Scientist: How does a small binder hold on to exposed strands, with nonpolar side chains to cover and backbone groups that need hydrogen-bond partners? That is the problem posed by this site on the bacterial nitrogen regulatory protein P-II.

The target sequence is: MRFSLILTICPTDNQQKIVDAAKAEGVTGATLLSATGTGVKEAKTFFGLSLDRPQEAIIMVAERHCVPSVMKAIYDAGDMVQPGNGICFALPLDAVMGLESQLSVLKKKVEKYI

The starting minibinder, of 67 residues, is: EYYVQVSKDYVDFKMEVSKEDENTLRIRIKGKKKKSGKEHALDINISISKKGNDSTIKVEFSASILN

The predicted pose of the binder on its target:
Amino acid sequence: MRFSLILTICPTDNQQKIVDAAKAEGVTGATLLSATGTGVKEAKTFFGLSLDRPQEAIIMVAERHCVPSVMKAIYDAGDMVQPGNGICFALPLDAVMGLESQLSVLKKKVEKYI
Amino acid sequence: EYYVQVSKDYVDFKMEVSKEDENTLRIRIKGKKKKSGKEHALDINISISKKGNDSTIKVEFSASILN
Repeated sequence: MRFSLILTICPTDNQQKIVDAAKAEGVTGATLLSATGTGVKEAKTFFGLSLDRPQEAIIMVAERHCVPSVMKAIYDAGDMVQPGNGICFALPLDAVMGLESQLSVLKKKVEKYI
Repeated sequence: EYYVQVSKDYVDFKMEVSKEDENTLRIRIKGKKKKSGKEHALDINISISKKGNDSTIKVEFSASILN
């Protein structure tokens, strides 16, 4: 199995909705970190971020075949079509350790749909 | 598609990952703003600070317009 890091930066008010939506699509846990930003003064929003509001960083790991559905769920739950509601992106991971519980659940789901 | 999800104002995304120092990972996302055609960049620094036995993870981002 291959895994990706899914990083989401969003307004603090949206974090719980986003985490709940991601967990429904196969993510078993999320790490929340405060995020601070700086930037150009000319833009009210930048890459979907409002630089004048408190932001949270949400770190998740998901199996690659789940990543599209997880990211869509995050996008929809966070209403990220609207500027200022956040950004979500995924990075492939070369190796992952310590996800034995999530890995077991994902293997069962794949085998069940043969 | 599943690479970057953000408002529809940007296209042509590129992502760069680099190690800024031993404790800091830098992720740069570049995208072209549809209306202006200018390339924008978001830098995300994820760093680990150690204080005795405690470790703190910090996420900082900065926004810039290229060219």

Colleague: All the structures and outcomes we discuss are model predictions, not experimental measurements. At the start, the binder's first strand pairs with the backbone of target Cys88 and Ala90, and its fifth with target Thr36 and Thr38. Nonpolar binder side chains cover target Phe47, Ile87, Phe89 and Leu91. Each round changes the binder and is compared with the working design, the best so far.

Scientist: What happens with arginine in place of Gln5 and phenylalanine in place of Tyr10?

Colleague: The pair is computed to be neutral and is not kept. In the first strand, Arg5 retains the backbone bond to target Cys88 and still lies against target Met71 and Tyr75. Loop residue Phe10, lacking tyrosine's hydroxyl, loses both its hydrogen bond and its packing with target Phe47, at no evident net cost.

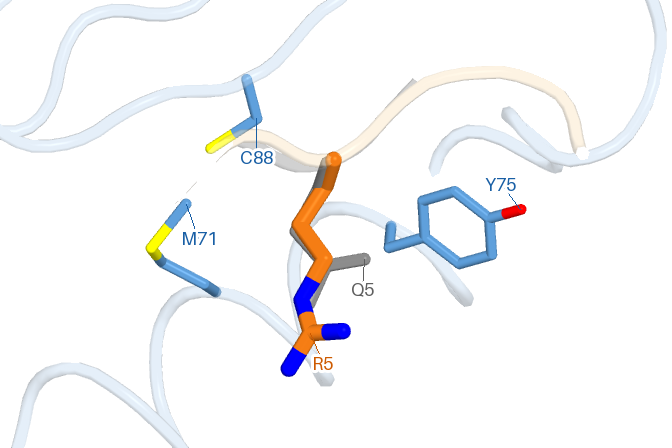
Arginine in place of Gln5 near target Met71, Tyr75 and Cys88, with the old side chain gray, the new one orange and target residues blue. Dashes in these pictures mark polar contacts in a single prediction; the discussion ignores those that don't recur across predictions.

Scientist: And phenylalanine in place of Tyr10 with valine in place of Ile27?

Colleague: Again the computed outcome is level, so the working design stands. Phe10 only grazes target Phe47. In the third strand, the shorter Val27 reaches target Phe89 but no longer Leu91, a trimming that seems tolerated.

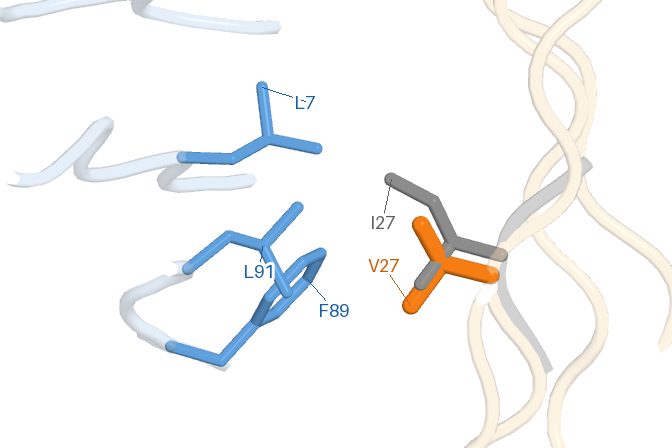
Valine in place of Ile27, with target Leu7, Phe89 and Leu91.

Scientist: What about threonine in place of Val4 and leucine in place of Phe61?

Colleague: They are computed to make little difference and are dropped. Thr4 lets go of target Ile87 and Phe89, and the first strand loses its backbone bonds to target Cys88 and Ala90. In the fifth strand, Leu61 gives up target Gly37 and Leu49 but still fits against Ile9 and Ala35 and bonds to Thr36 and Thr38. The contacts don't explain why the losses cost so little.

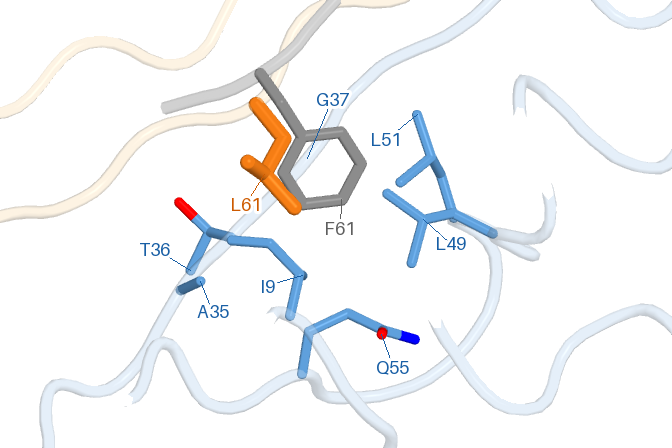
Leucine in place of Phe61, with target residues including Ile9, Ala35, Thr36 and Leu49.

Scientist: Suppose methionine goes in place of Glu60.

Colleague: That is computed to be neutral, and Glu60 stays. Either side chain merely brushes target Thr36, so removing the charge probably alters little at the interface.

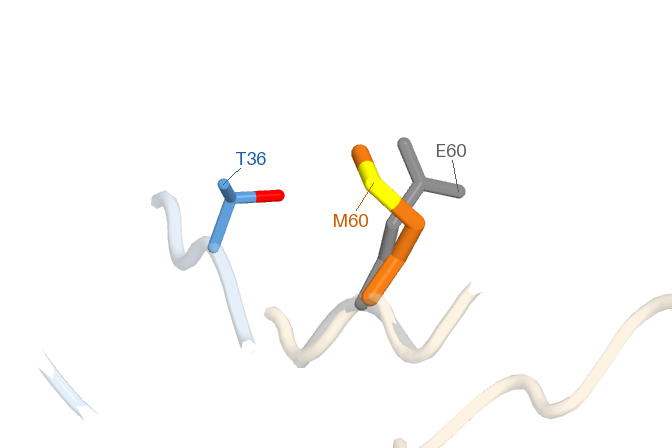
Methionine in place of Glu60, beside target Thr36.

Scientist: How about isoleucine in place of Val6, glutamate in place of Val59 and arginine in place of Ser64?

Colleague: The set is computed to be unfavorable and is discarded. The binder can no longer be placed reliably. Val6 had touched target Phe47 and Ile87, Ser64 was peripheral, and Val59 sat against target Leu33, Ala35 and Ala57. Burying a carboxylate in that nonpolar patch could be costly, though no change is isolated.

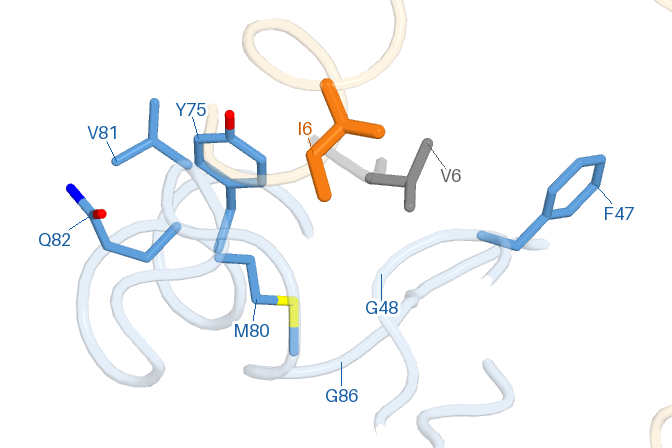
Isoleucine in place of Val6, with the variant laid onto the earlier pose near target Phe47, Tyr75 and Gly86.

Scientist: What of phenylalanine in place of Leu42 and valine in place of Ile65?

Colleague: Together they are computed to be unfavorable, so neither is kept. The pose becomes uncertain. Leu42, in the fourth strand, had nestled among target Phe47, Leu49 and Ile87, where a rigid ring may not fit. Shortening Ile65, which met target Val40, may also contribute.

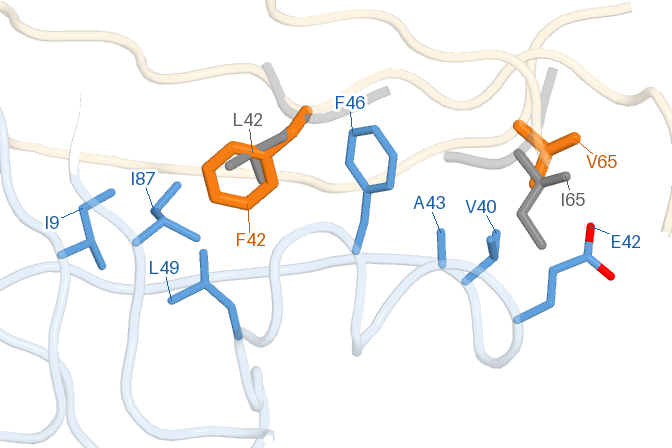
Phenylalanine in place of Leu42 and valine in place of Ile65, with target residues including Val40, Leu49 and Ile87.

Scientist: And aspartate in place of Ile27 with tryptophan in place of Ile65?

Colleague: This round is computed to be unfavorable too, and is set aside. No dependable pose emerges. Valine was tolerated at 27, but aspartate would bring a charge against target Phe89 and Leu91, a plausible cause. The bulky tryptophan near target Val40 is another.

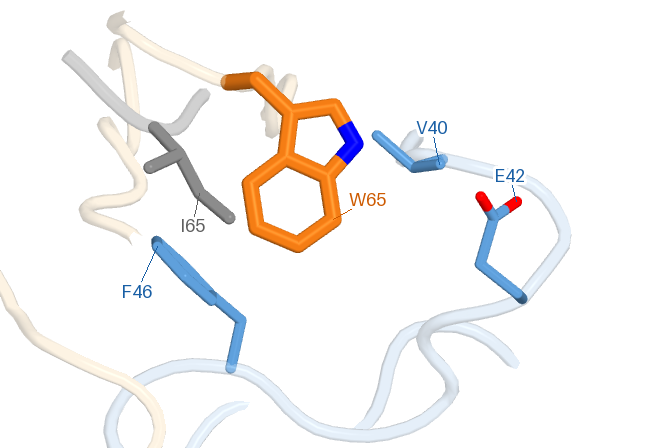
Tryptophan in place of Ile65, with target Val40, Glu42 and Phe46.

Scientist: Take phenylalanine in place of Val4, serine in place of Val6 and isoleucine in place of Phe61.

Colleague: The computed result is a tie, leaving the working design as it is. Phe4 moves from target Ile87 and Phe89 to Met71 and Tyr75, and the first strand's backbone pairing is lost. Ser6 trades packing for hydrogen bonds to the backbone of target Phe47 and Gly86. Ile61 covers less than phenylalanine but retains target Ile9, Ala35 and Leu51 and its backbone bonds. Gains and losses may cancel.

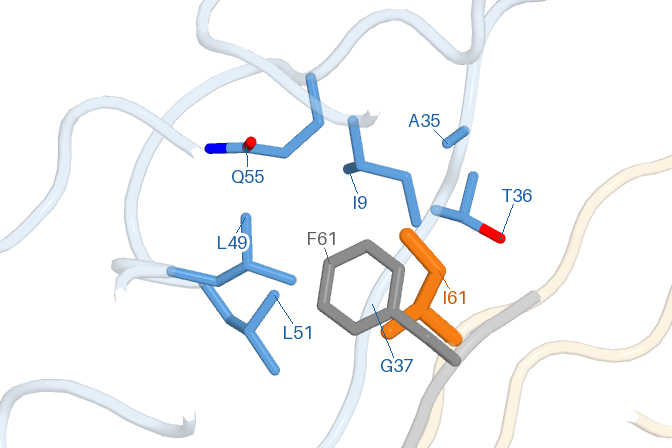
Isoleucine in place of Phe61, with target residues including Ile9, Ala35 and Leu51.

Scientist: What does glutamate in place of Tyr3 do?

Colleague: It is computed to be favorable and enters the working design. Glu3 preserves the backbone bond to target Ala90 and touches target Met71. Binder Tyr2, Val17 and Lys19 gain contacts with target Pro92, Val96 and Leu99 respectively, while a few others fade. No salt bridge appears, so the benefit may come from how the binder settles.

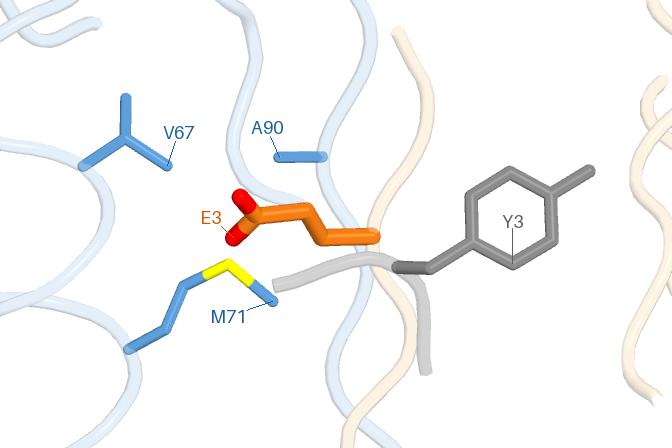
Glutamate in place of Tyr3, with target Val67, Met71 and Ala90.

Scientist: Now tyrosine in place of Glu1, tryptophan in place of Tyr2 and asparagine in place of Phe61?

Colleague: These are computed to be strongly unfavorable and go no further. The binder's position becomes unreliable. Glu1 had hardly any contact, while Tyr2 rested on target Leu91 and Pro92. Polar asparagine probably suits the pocket at target Ile9 and Leu49 poorly, but the larger rings at the binder's tip could share the blame.

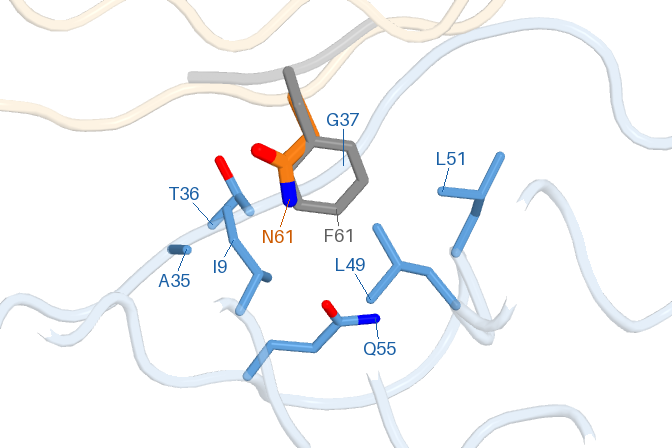
Asparagine in place of Phe61, with target residues including Ile9, Ala35, Leu49 and Leu51.

Scientist: How do methionine in place of Gln5 and threonine in place of Val6 fare?

Colleague: The pair is computed to be favorable, and both carry forward. Met5 keeps glutamine's contacts, offering a less polar chain to target Met71 and Tyr75. Thr6 retains valine's packing against target Phe47 and Ile87 and adds hydrogen bonds to the backbone of target Phe47 and Gly86, plus one from its own backbone to target Tyr75. Valine's shape with a hydroxyl seems apt here, though the credit can't be divided.

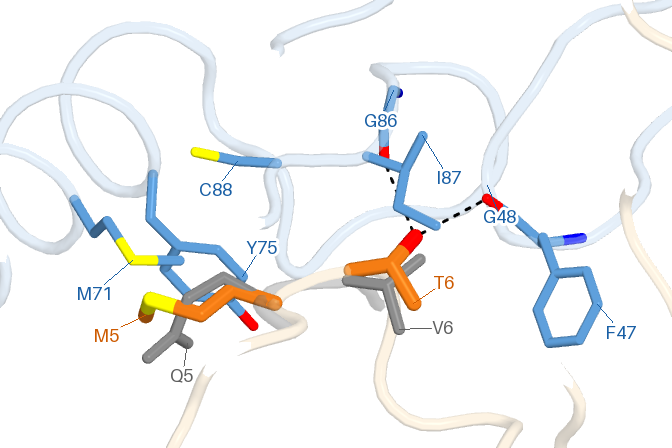
Threonine in place of Val6 and methionine in place of Gln5, with target residues including Phe47, Met71, Tyr75 and Gly86.

Scientist: And serine in place of Lys58?

Colleague: No real difference is computed, so lysine remains. Neither residue makes lasting contact with the target from this fifth-strand position.

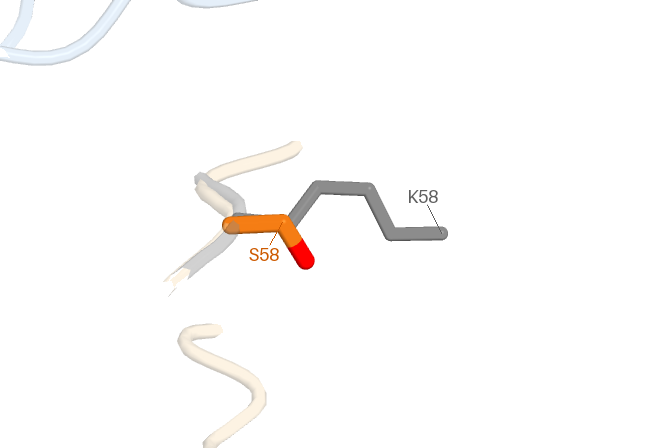
Serine in place of Lys58, with no target residue near enough to draw.

Scientist: What about isoleucine in place of Val4?

Colleague: It is computed to be neutral and is not adopted. Both branched side chains lie against target Ile87 and Phe89, and the extra carbon finds no new partner.

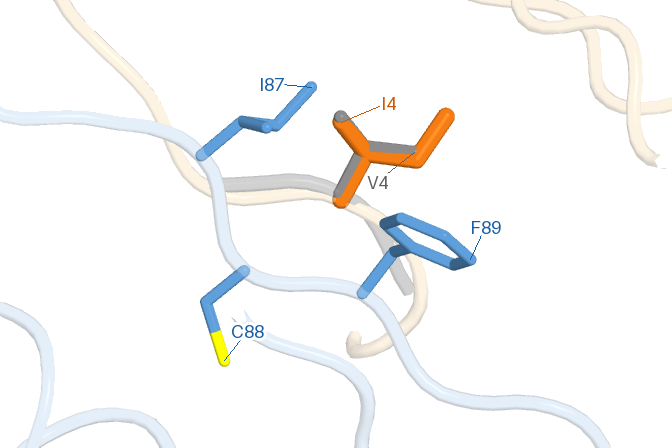
Isoleucine in place of Val4, with target Ile87, Cys88 and Phe89.

Scientist: Suppose tyrosine returns in place of Glu3, with glutamine in place of Thr6.

Colleague: That combination is computed to be unfavorable, so Glu3 and Thr6 stay. Tyr3 touches target Met71 and Ala90, but Gln6 loses all of threonine's hydrogen bonds and packing, only skimming target Tyr75. Binder Ser7 also releases target Met80 and Pro83. Glutamine may be too long for this loop, although undoing the earlier gain at 3 could account for the decline.

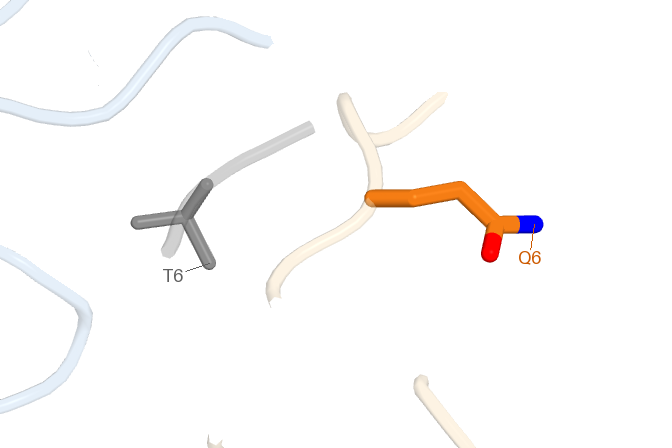
Glutamine in place of Thr6, with the old binder laid onto the new pose and no target residue near enough to draw.

Scientist: What follows from alanine in place of both Met15 and Ile29, with lysine in place of Glu60?

Colleague: The outcome is computed to be unfavorable, and all are dropped. In the second strand, Ala15 no longer reaches target Phe89 or Leu91. Ala29 still meets Phe89 from the third, and position 60 stays marginal to target Thr36. The alanines probably leave the nonpolar face underfilled and may loosen the binder's own core.

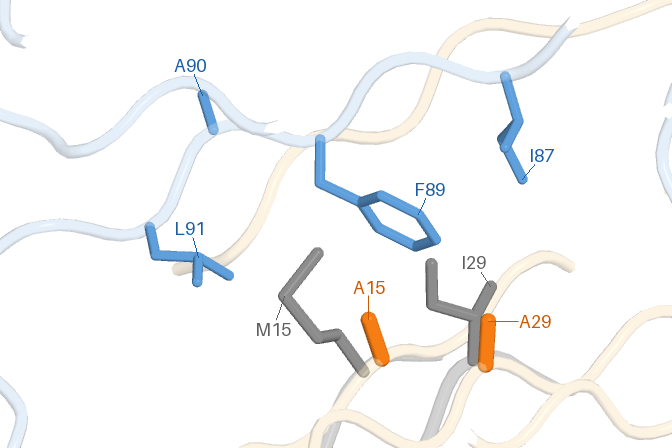
Alanine in place of Ile29 and Met15, with target Ile87, Phe89, Ala90 and Leu91.

Scientist: And valine in place of Ile44 with tyrosine in place of Asn45?

Colleague: They are computed to be favorable, and both join the working design. In the fourth strand, Val44 keeps target Phe89 and adds Ile9, while position 45 has no lasting contact before or after. Binder Lys8 gains a backbone bond to target Val81, though Thr6 loses its packing with target Phe47. Both new residues suit strands, so a better-seated sheet is one possible reason.

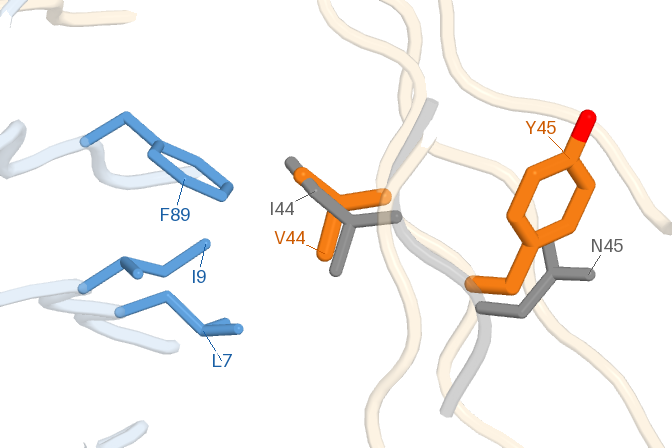
Valine in place of Ile44 and tyrosine in place of Asn45, with target Leu7, Ile9 and Phe89.

Scientist: What about isoleucine in place of Lys30, serine in place of Glu60 and proline in place of Ala63?

Colleague: This set is computed to be favorable and is kept whole. Ile30, like lysine, hardly meets target Phe47, while Ser60 settles against target Thr36. Pro63 stays on target Phe46 but, having no amide hydrogen, gives up the backbone bond to target Thr38. Binder Thr6 regains its packing, and Ile48 reaches target Leu106. Proline may stiffen the strand's end, but the contacts single out no cause.

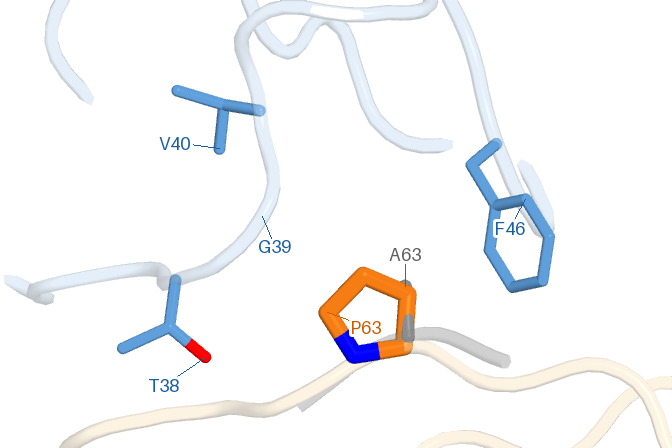
Proline in place of Ala63, with target Thr38, Gly39, Val40 and Phe46.

Scientist: And valine in place of Ala41 with isoleucine in place of Phe61?

Colleague: The pair is computed to be strongly unfavorable and is rejected. Position 41 remains at the fringe of target Phe46 and Phe47. Ile61 keeps its backbone bonds but packs only against target Gly37, losing Ile9, Ala35, Thr36, Leu49 and Gln55. An emptied pocket is a likely cause. Yet isoleucine reached further and was tolerated in an earlier combination, so context seems to matter, and Val41 may contribute.

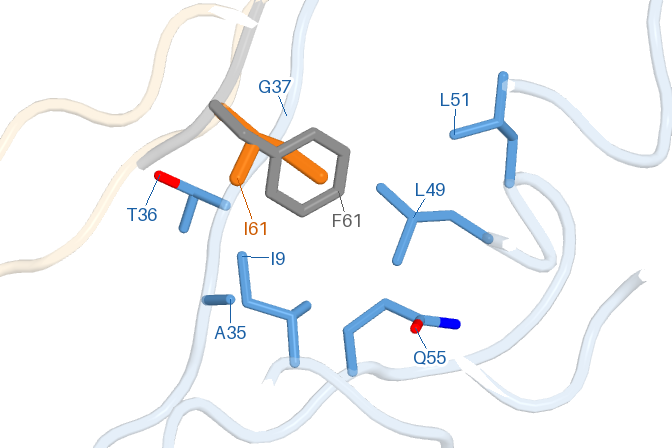
Isoleucine in place of Phe61, with target residues including Ile9, Ala35, Gly37, Leu49 and Gln55.

Scientist: Which design comes out best overall?

Colleague: The one carrying Glu3, Met5, Thr6, Ile30, Val44, Tyr45, Ser60 and Pro63. It is computed to be far more favorable than the start, with a confidently predicted interface.

Its sequence is: EYEVMTSKDYVDFKMEVSKEDENTLRIRIIGKKKKSGKEHALDVYISISKKGNDSTIKVSFSPSILN

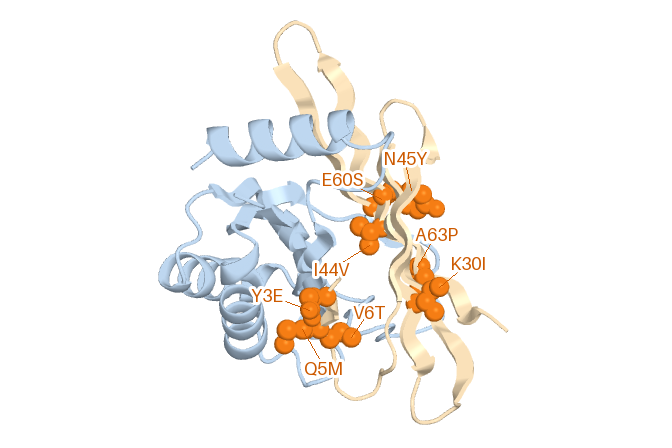
The final complex, with the target pale blue, the binder pale orange and side chains that differ from the start as orange spheres.

Scientist: So what does this target want from a binder?

Colleague: The predictions favor pairing with two target strands, through binder positions 3 and 5 at target Ala90 and Cys88, and 59 and 61 at target Thr36 and Thr38. Between these, they favor nonpolar side chains at binder 15, 27, 29, 42 and 44 over target Ile9, Phe47, Ile87, Phe89 and Leu91. Phenylalanine at binder 61 fills its pocket most fully, and a small hydroxyl-bearing residue at 6, as in threonine, bonds to the target's backbone. Glutamate is preferred to tyrosine at 3, while 4 and 58 tolerate substitution.

The things to avoid are inferred from grouped changes: charge at binder 27 or 59, a ring at 42, a long side chain at 6, alanines at 15 and 29, and a residue at 61 that is polar or leaves the pocket unfilled.